# Editing a minibinder against a bacterial beta-lactamase hydrolase-like protein

Leucine, isoleucine and tyrosine lie among charged and amide side chains at this largely helical site, so a binder must cover oily surface without leaving polar groups unpaired. The target was the phosphatase-like domain-containing protein of a bacterial beta-lactamase hydrolase-like type, and the binder had 91 residues. All structures and changes in binding described here came from computation, with nothing measured.

Target sequence: MSNTKKVSEDLSAAGQPTPEELKQAAQEGFKSVLNLRSPDEPGFLSDEQQQAQAAGLQYANIPLKPSEANQELTEAAIQEIENLPKPILIHCAAGARAGGIALISNAISEGLTYEEISQKAQELGFNLEQPHLKQFLLEKYIAKQAEKS

Starting binder: QSLRRRRKLTEEEERLFRELAEREIRRHGLSVSSFVLEALKKTPDFYVMDPRTNEFFRLTIDEGVSLEEQERQFRKFLRRIRREELRRRRQ

Predicted starting complex, target first:
Amino acid sequence: MSNTKKVSEDLSAAGQPTPEELKQAAQEGFKSVLNLRSPDEPGFLSDEQQQAQAAGLQYANIPLKPSEANQELTEAAIQEIENLPKPILIHCAAGARAGGIALISNAISEGLTYEEISQKAQELGFNLEQPHLKQFLLEKYIAKQAEKS
Amino acid sequence: QSLRRRRKLTEEEERLFRELAEREIRRHGLSVSSFVLEALKKTPDFYVMDPRTNEFFRLTIDEGVSLEEQERQFRKFLRRIRREELRRRRQ
Repeated sequence: MSNTKKVSEDLSAAGQPTPEELKQAAQEGFKSVLNLRSPDEPGFLSDEQQQAQAAGLQYANIPLKPSEANQELTEAAIQEIENLPKPILIHCAAGARAGGIALISNAISEGLTYEEISQKAQELGFNLEQPHLKQFLLEKYIAKQAEKS
Repeated sequence: QSLRRRRKLTEEEERLFRELAEREIRRHGLSVSSFVLEALKKTPDFYVMDPRTNEFFRLTIDEGVSLEEQERQFRKFLRRIRREELRRRRQ
């Protein structure tokens, strides 16, 4: 499956999978698919849930727009990752949203420093310097620490 | 506390804090580019963070702490970072 990147043992990020790629993902041991595309986004596949379930994958959709961050929806995606059976195939159209969400979720769970998150993003070819992702990470990670101190 | 998290800094307030932070960073012999400087969307806070450790200092318009006291505490934070920087160079 082209454009798939393993972010952690539990999380892989990709662009839009085909039905055949969903079957392959199930055969490779994935347990669930997290679709980050919005229903009104060009190229959204309205039958993907049915195809994922037919392949034996649990399916969730958290609609993140490609150019418009929404902190509540981003938090919902992170929470969904915590609840879905692993490993998870996270995807969007081209993989950028999926990579960002996977990295943030992995960083929180492993307690990575901002420098470590940034280095991992660079190695995998994802850009966390997008203002929406950067501010989400600072709010979730730093503001939560400030509450505890 | 939770009510303060619903208000963000105005553009002018953010500019003031950014200018203050950058000036103090340079005064202490540190590079501005070595820090992450960001206002948060839902709180009246401006953060100065060392990305190597996630240690940060929070500048805020919170009524509980004067700007002068915040500047004094910020200078202590920067002096500690400067000492750590010098220690790393010796290793």

The binder initially met the site with three strands and their loops. Its V36, E38, L40 and M49 gathered around target L138, its Y47 and F56 lay against target I142, and its P51 and N54 reached the backbone at target Y114 and E115. Each round edited the parent sequence, meaning the best design up to that point. All edited positions belong to the binder.

1. Changing V to M at position 36, in the first strand, ranked far worse. The valine had rested against target Y114 and L138, whereas the variant could not be placed reliably on the target. A short, branched side chain suits a strand, and the longer, more flexible methionine may have fitted this spot poorly.

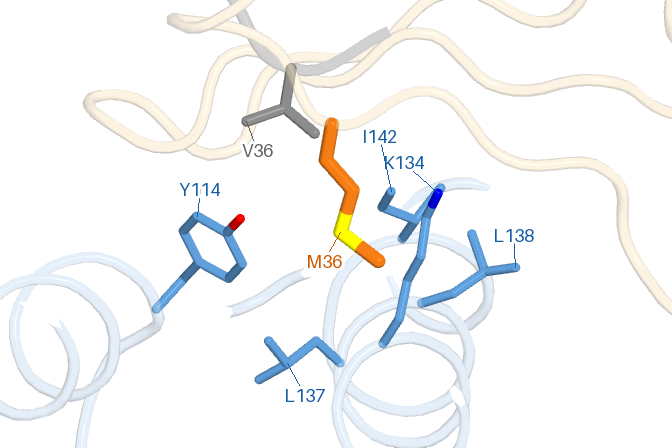
V to M at position 36 near target Y114 and L138, with the old side chain gray, the new one orange and target residues blue. Throughout, dashed lines are the polar contacts of just the one model drawn; the text counts only contacts that most of the models share.

2. The edit R to L at loop position 52 was predicted to be very damaging. The arginine had only grazed target T113 and E115, yet leucine left the binding mode uncertain. Such light contact did not explain the loss, although a positive charge near the acidic E115 may have helped.

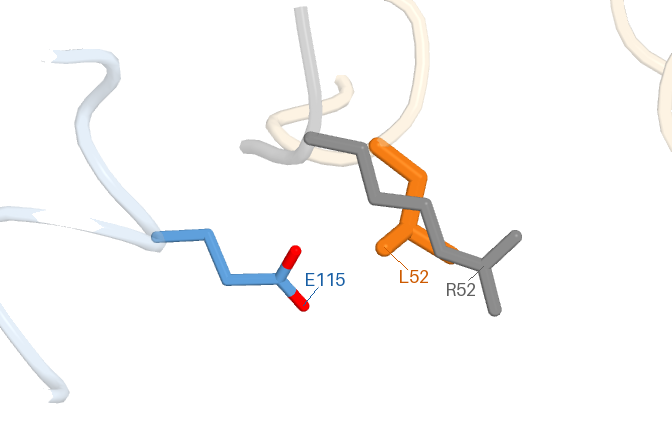
R to L at position 52, overlaid on the earlier pose beside target E115.

3. With F to E at position 56, in the third strand, predicted affinity decreased sharply. The phenyl ring had covered target I142 and Q145, and no dependable complex emerged without it. A carboxylate is costly to remove from water and was probably a poor partner for isoleucine.

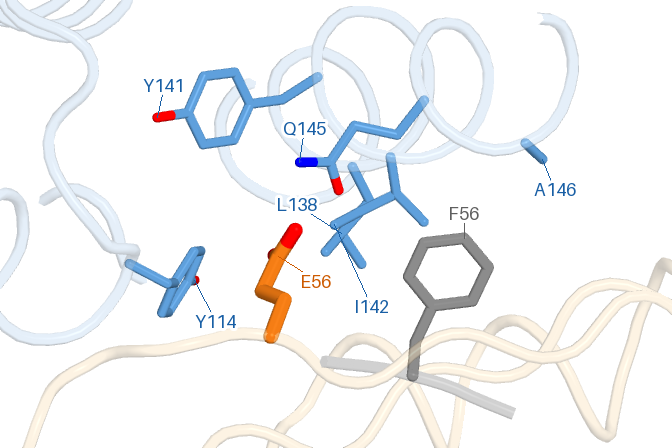
F to E at position 56, overlaid on the earlier pose near target Y141, I142 and Q145.

4. Changing P to I at loop position 51 came out ahead in the prediction and gave a new parent sequence. Proline had packed against target Y114 and made a backbone-to-backbone hydrogen bond with target E115. Isoleucine packed against both and bonded to both backbones. It offers a branched hydrophobic side chain and the backbone NH that proline lacks, either of which may have helped.

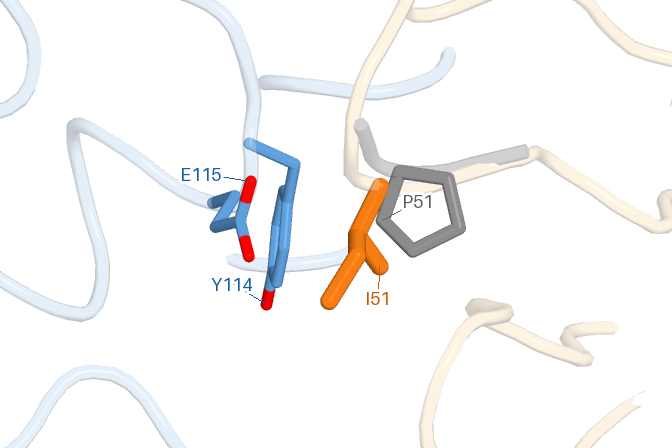
P to I at position 51, with target Y114 and E115.

5. The edit R to M at loop position 52 ranked far below the parent sequence. Arginine's faint contact with target T113 and E115 gave way to an unreliable pose. Methionine is long and flexible but uncharged, which suggested that reach alone could not replace the guanidinium group.

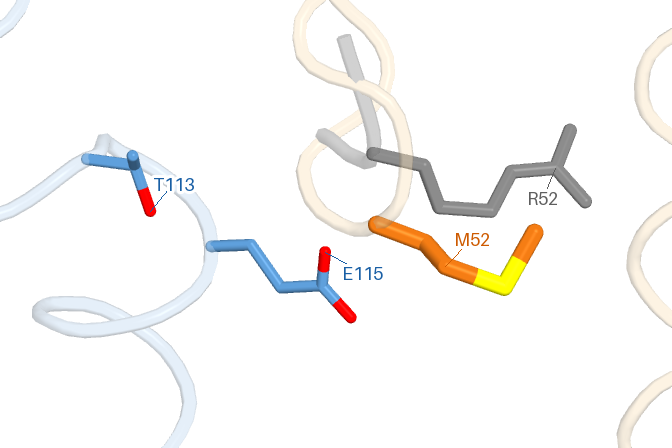
R to M at position 52, with target T113 and E115.

6. Changing I to D at loop position 51 was predicted to weaken binding greatly. Isoleucine had lain against target Y114 and E115, and the aspartate variant had no well-defined placement. Aspartate also has a backbone NH, so the likelier causes were lost hydrophobic cover and a negative charge beside E115.

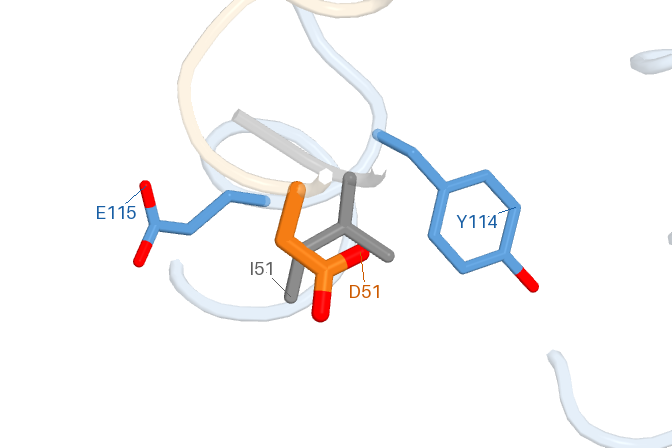
I to D at position 51, overlaid on the earlier pose beside target Y114 and E115.

7. Together, Y to R at position 47 and F to L at position 56 came out far behind in the prediction. These aromatic residues, on the second and third strands, had both contacted target I142, and the new complex was too uncertain to interpret. Adding charge and shrinking a hydrophobic side chain could each have spoiled that packing, but their effects were not separated.

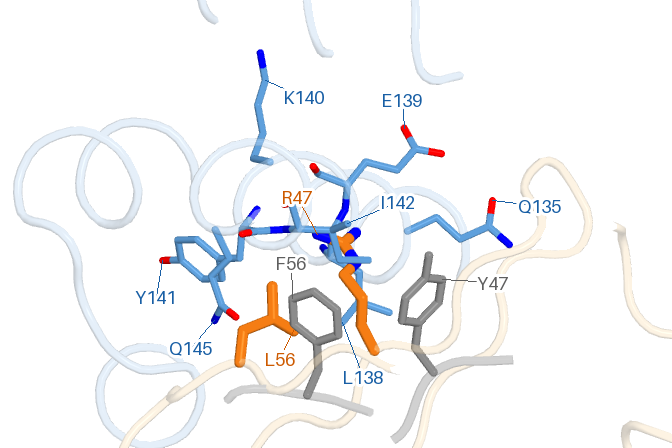
Y to R at position 47 and F to L at position 56, overlaid on the earlier pose near target E139, I142 and Q145.

8. The loop edits R to G at position 5 and K to Y at position 41 ranked better, and both entered the parent sequence. Position 5 had no lasting target contact before or after. Lysine 41 had only brushed target Q71 and Q135, whereas tyrosine packed against Q135 and hydrogen-bonded to it through its own backbone. Binder M49 also gained contact with target Y141, while binder L40 lost contact with target E139. The closer fit at Q135 was a plausible cause, though neither edit was tested alone.

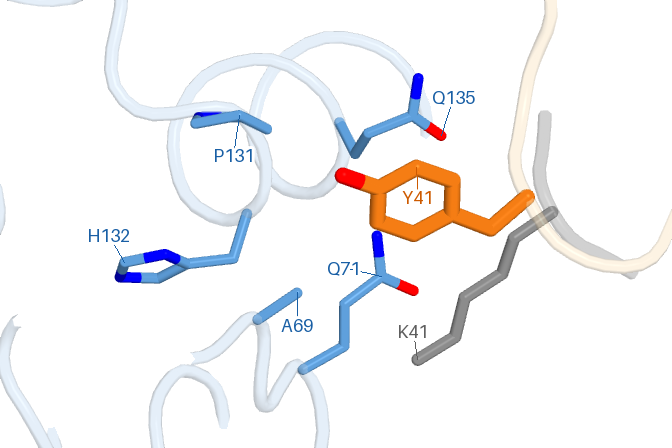
K to Y at position 41, with target Q71, H132 and Q135.

9. Predicted affinity decreased with L to E at position 16, in the first helix, and Y to E at loop position 41. Position 16 stayed clear of the target. Glutamate 41 still touched target Q135 but lacked the backbone hydrogen bond. The salt bridge from binder E38 to target K134 also disappeared, as did binder M49's contact with target Y141. The tyrosine may have steadied this region, although a new charge at position 16 could also have disturbed the binder's fold.

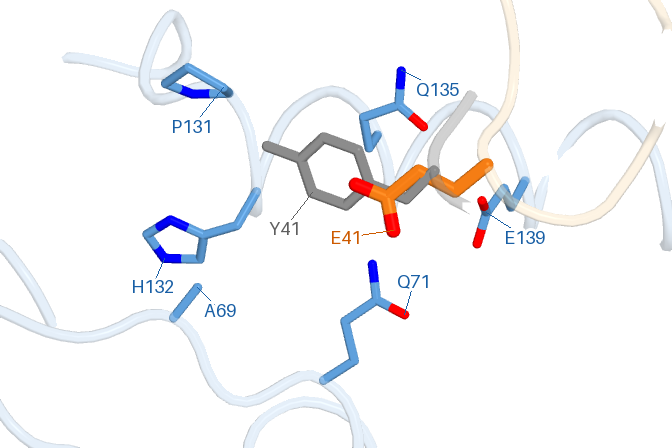
Y to E at position 41, with target Q71, Q135 and E139.

10. Combining A to E at position 39, in the first strand, with I to Q at loop position 51 ranked much worse. The alanine's backbone had bonded to target Q135, and the isoleucine had packed against target Y114 and E115. No trustworthy arrangement replaced these contacts. The result agreed with a preference for a nonpolar residue at position 51, but the added glutamate could equally have been responsible.

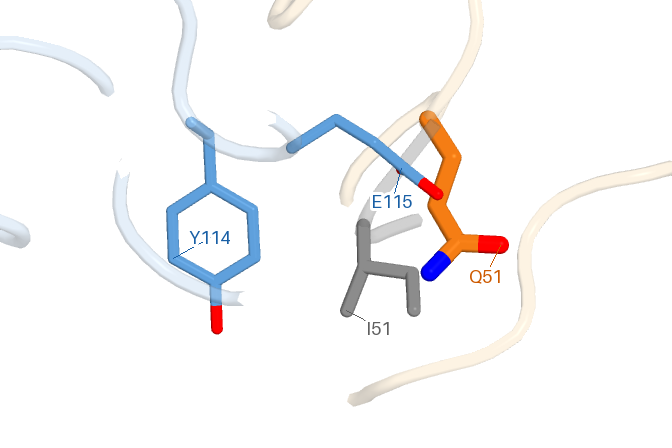
I to Q at position 51, with target Y114 and E115.

11. The pair E to A at position 38, in the first strand, and Y to K at loop position 41 was predicted to be strongly damaging. The glutamate had packed against target K134 and L138 and formed a salt bridge with K134, while the tyrosine had engaged target Q135. The binder shifted, neither replacement kept a steady contact, and binder A39 lost its bond to Q135. Earlier parent sequences had accommodated lysine 41, which cast suspicion on the missing glutamate without isolating it.

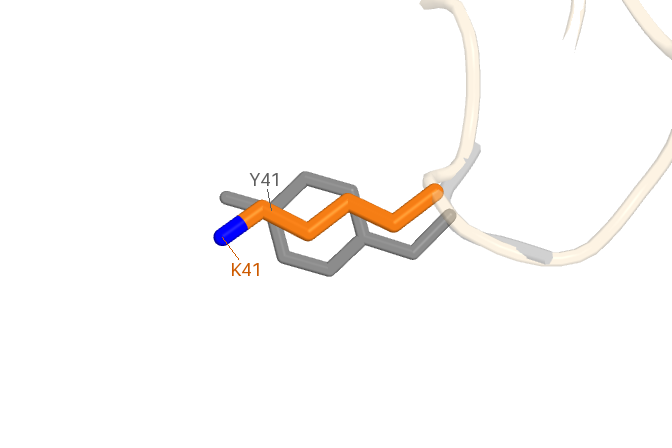
Y to K at position 41, with the old binder overlaid on the new pose and no target residue near enough to draw.

12. On its own, E to P at position 38 fell far behind in the prediction. Where glutamate had paired with target K134 and leaned on target L138, proline gave no clear binding mode. It removed the charge and probably distorted the first strand as well, so the salt bridge's share of the loss remained unknown.

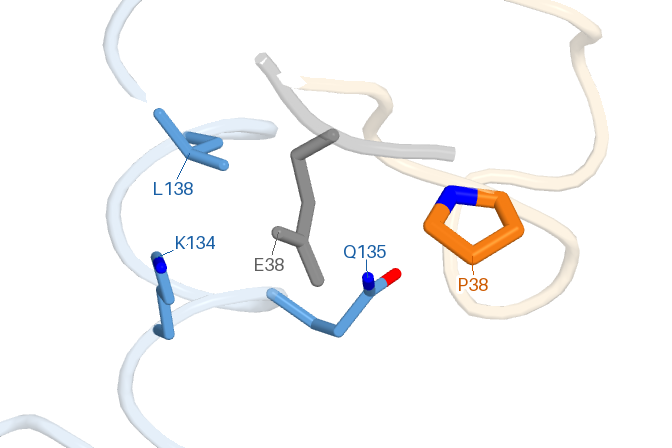
E to P at position 38, overlaid on the earlier pose near target K134, Q135 and L138.

13. The edit P to G at position 44, in the second strand, was predicted to be advantageous and joined the parent sequence. Neither residue made sustained contact with the target, so the contacts did not explain the gain. Glycine's greater backbone freedom may have let the neighbouring residues settle more comfortably.

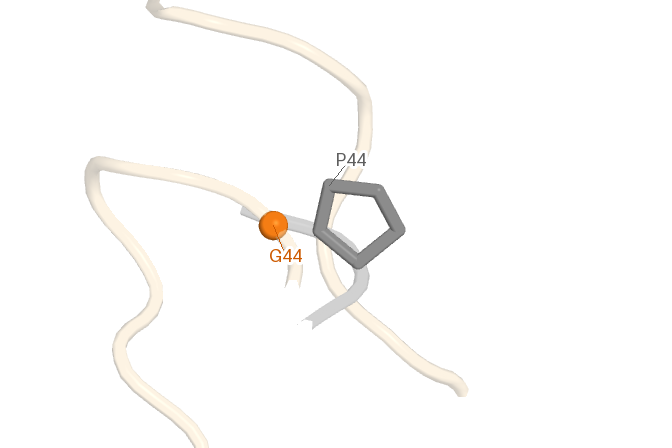
P to G at position 44, with no target residue near enough to draw.

14. In the third strand, N to Q at position 54 and E to A at position 55 together ranked far worse. Asparagine had packed against target T113 and Y141, bonded to the backbone of target Y114, and used its own backbone to bond to target Q145. Glutamine added packing against Y114 and Q145 but lost the Q145 bond, while position 55 hardly touched Q145 in either form. Binder I51 also lost its backbone bond to target E115, and binder L40 its contact with target I142. The longer amide may have nudged the binder out of alignment, though the alanine could have contributed.

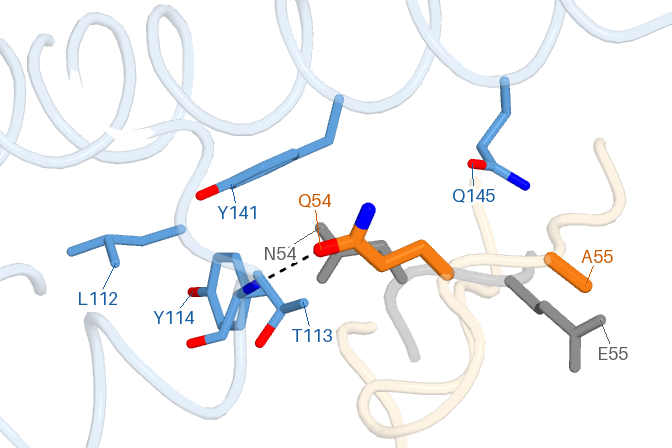
N to Q at position 54 and E to A at position 55, with target T113, Y114, Y141 and Q145.

15. Making R to E at position 52 alongside N to L at position 54 was predicted to weaken binding severely. The variant found no convincing position on the target. Leucine lacked the amide that had bonded to the backbone of target Y114, and glutamate reversed a charge near target E115. Either might have been enough.

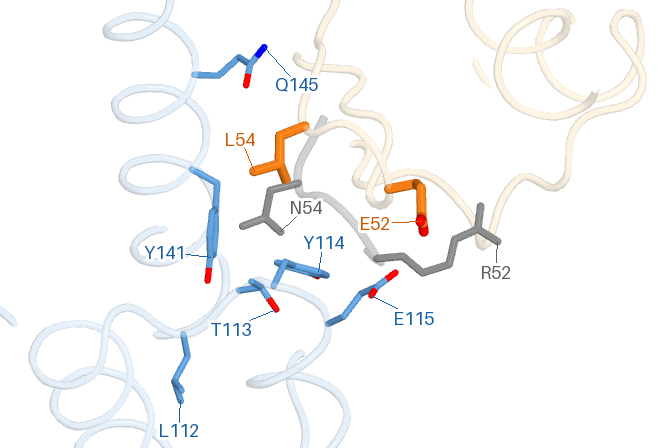
R to E at position 52 and N to L at position 54, with target T113, Y114, E115 and Y141.

16. Changing F to K at position 56 ranked much worse. The ring's packing against target I142 and Q145 again gave way to a doubtful complex. Since both charges had now fared badly here, losing the broad nonpolar ring seemed more important than the sign of the charge.

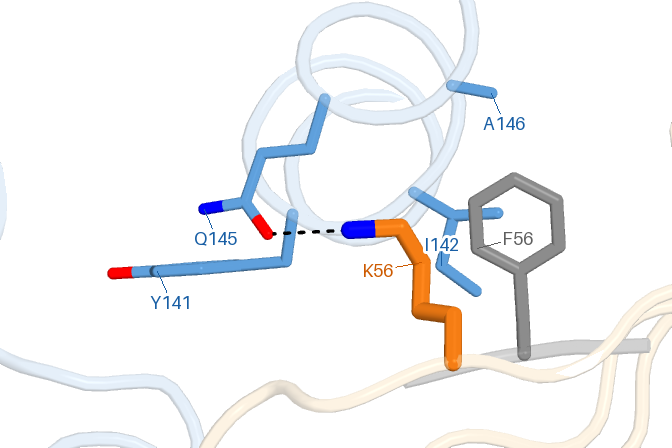
F to K at position 56, with target Y141, I142 and Q145.

17. Predicted affinity decreased steeply with M to W at position 49, in the second strand, and N to T at position 54. Methionine had fitted among target Y114, L138 and Y141, and the variant's placement was unresolved. Rigid tryptophan may have been too bulky, or threonine too short to bond to the Y114 backbone as asparagine had.

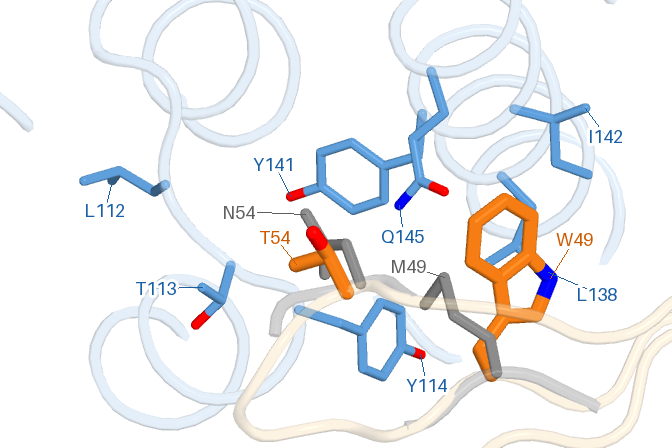
M to W at position 49 and N to T at position 54, overlaid on the earlier pose near target Y114, L138 and Y141.

18. The single edit R to E at position 52 came out far behind in the prediction. Arginine's marginal contact with target T113 and E115 was again replaced by an uncertain pose, so this edit was sufficient for a large loss without any change at position 54. Repulsion from E115 could not account for the neutral replacements. Losing the positive charge, or some role in shaping the loop, fitted all three.

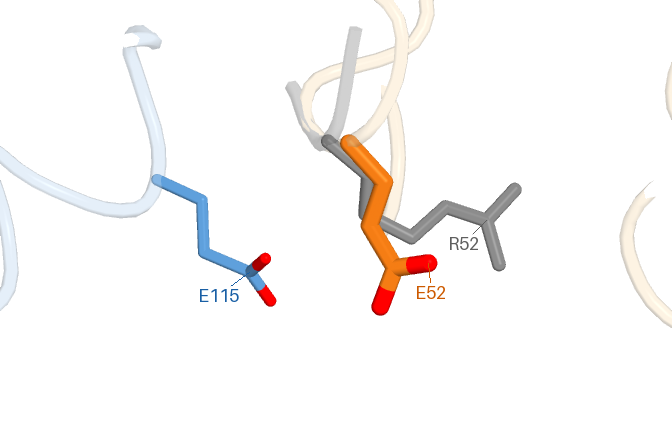
R to E at position 52, overlaid on the earlier pose beside target E115.

The best design was the parent sequence from round 13, carrying R to G at position 5, K to Y at position 41, P to G at position 44 and P to I at position 51. It ranked far better than the start, and its interface was predicted with confidence.

Final binder: QSLRGRRKLTEEEERLFRELAEREIRRHGLSVSSFVLEALYKTGDFYVMDIRTNEFFRLTIDEGVSLEEQERQFRKFLRRIRREELRRRRQ

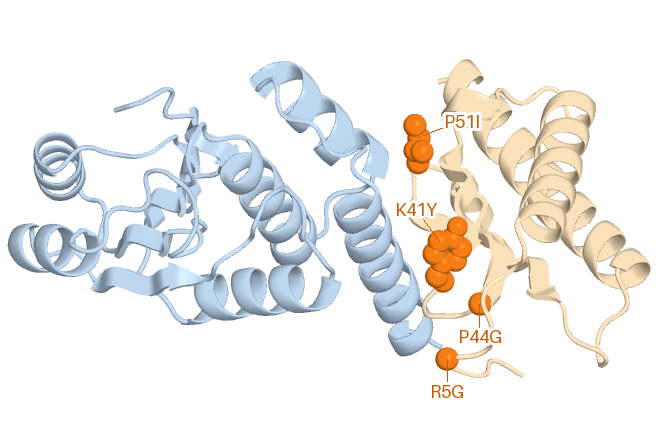
The final complex, with the target pale blue, the binder pale orange and side chains that differ from the start as orange spheres.

For this target, the predictions favored well-fitted hydrophobic cover. Binder V36, L40 and M49 surrounded target L138, and binder L40, Y47 and F56 covered target I142. Compact valine was preferred at position 36, an uncharged ring at 56, and isoleucine at 51, against target Y114 and E115.

Around that patch, they favored precisely placed polar groups: binder E38 paired with target K134, the short amide of binder N54 bonded to the Y114 backbone, and the backbones of binder A39, Y41 and I51 bonded to target Q135 or E115. Support for the particular side chains at 39, 41, 47, 49 and 54 was less direct, because they changed only in paired edits. The predictions argued against charge at 51 or 56, methionine at 36, proline at 38, and replacing R52, however slight its contact appeared.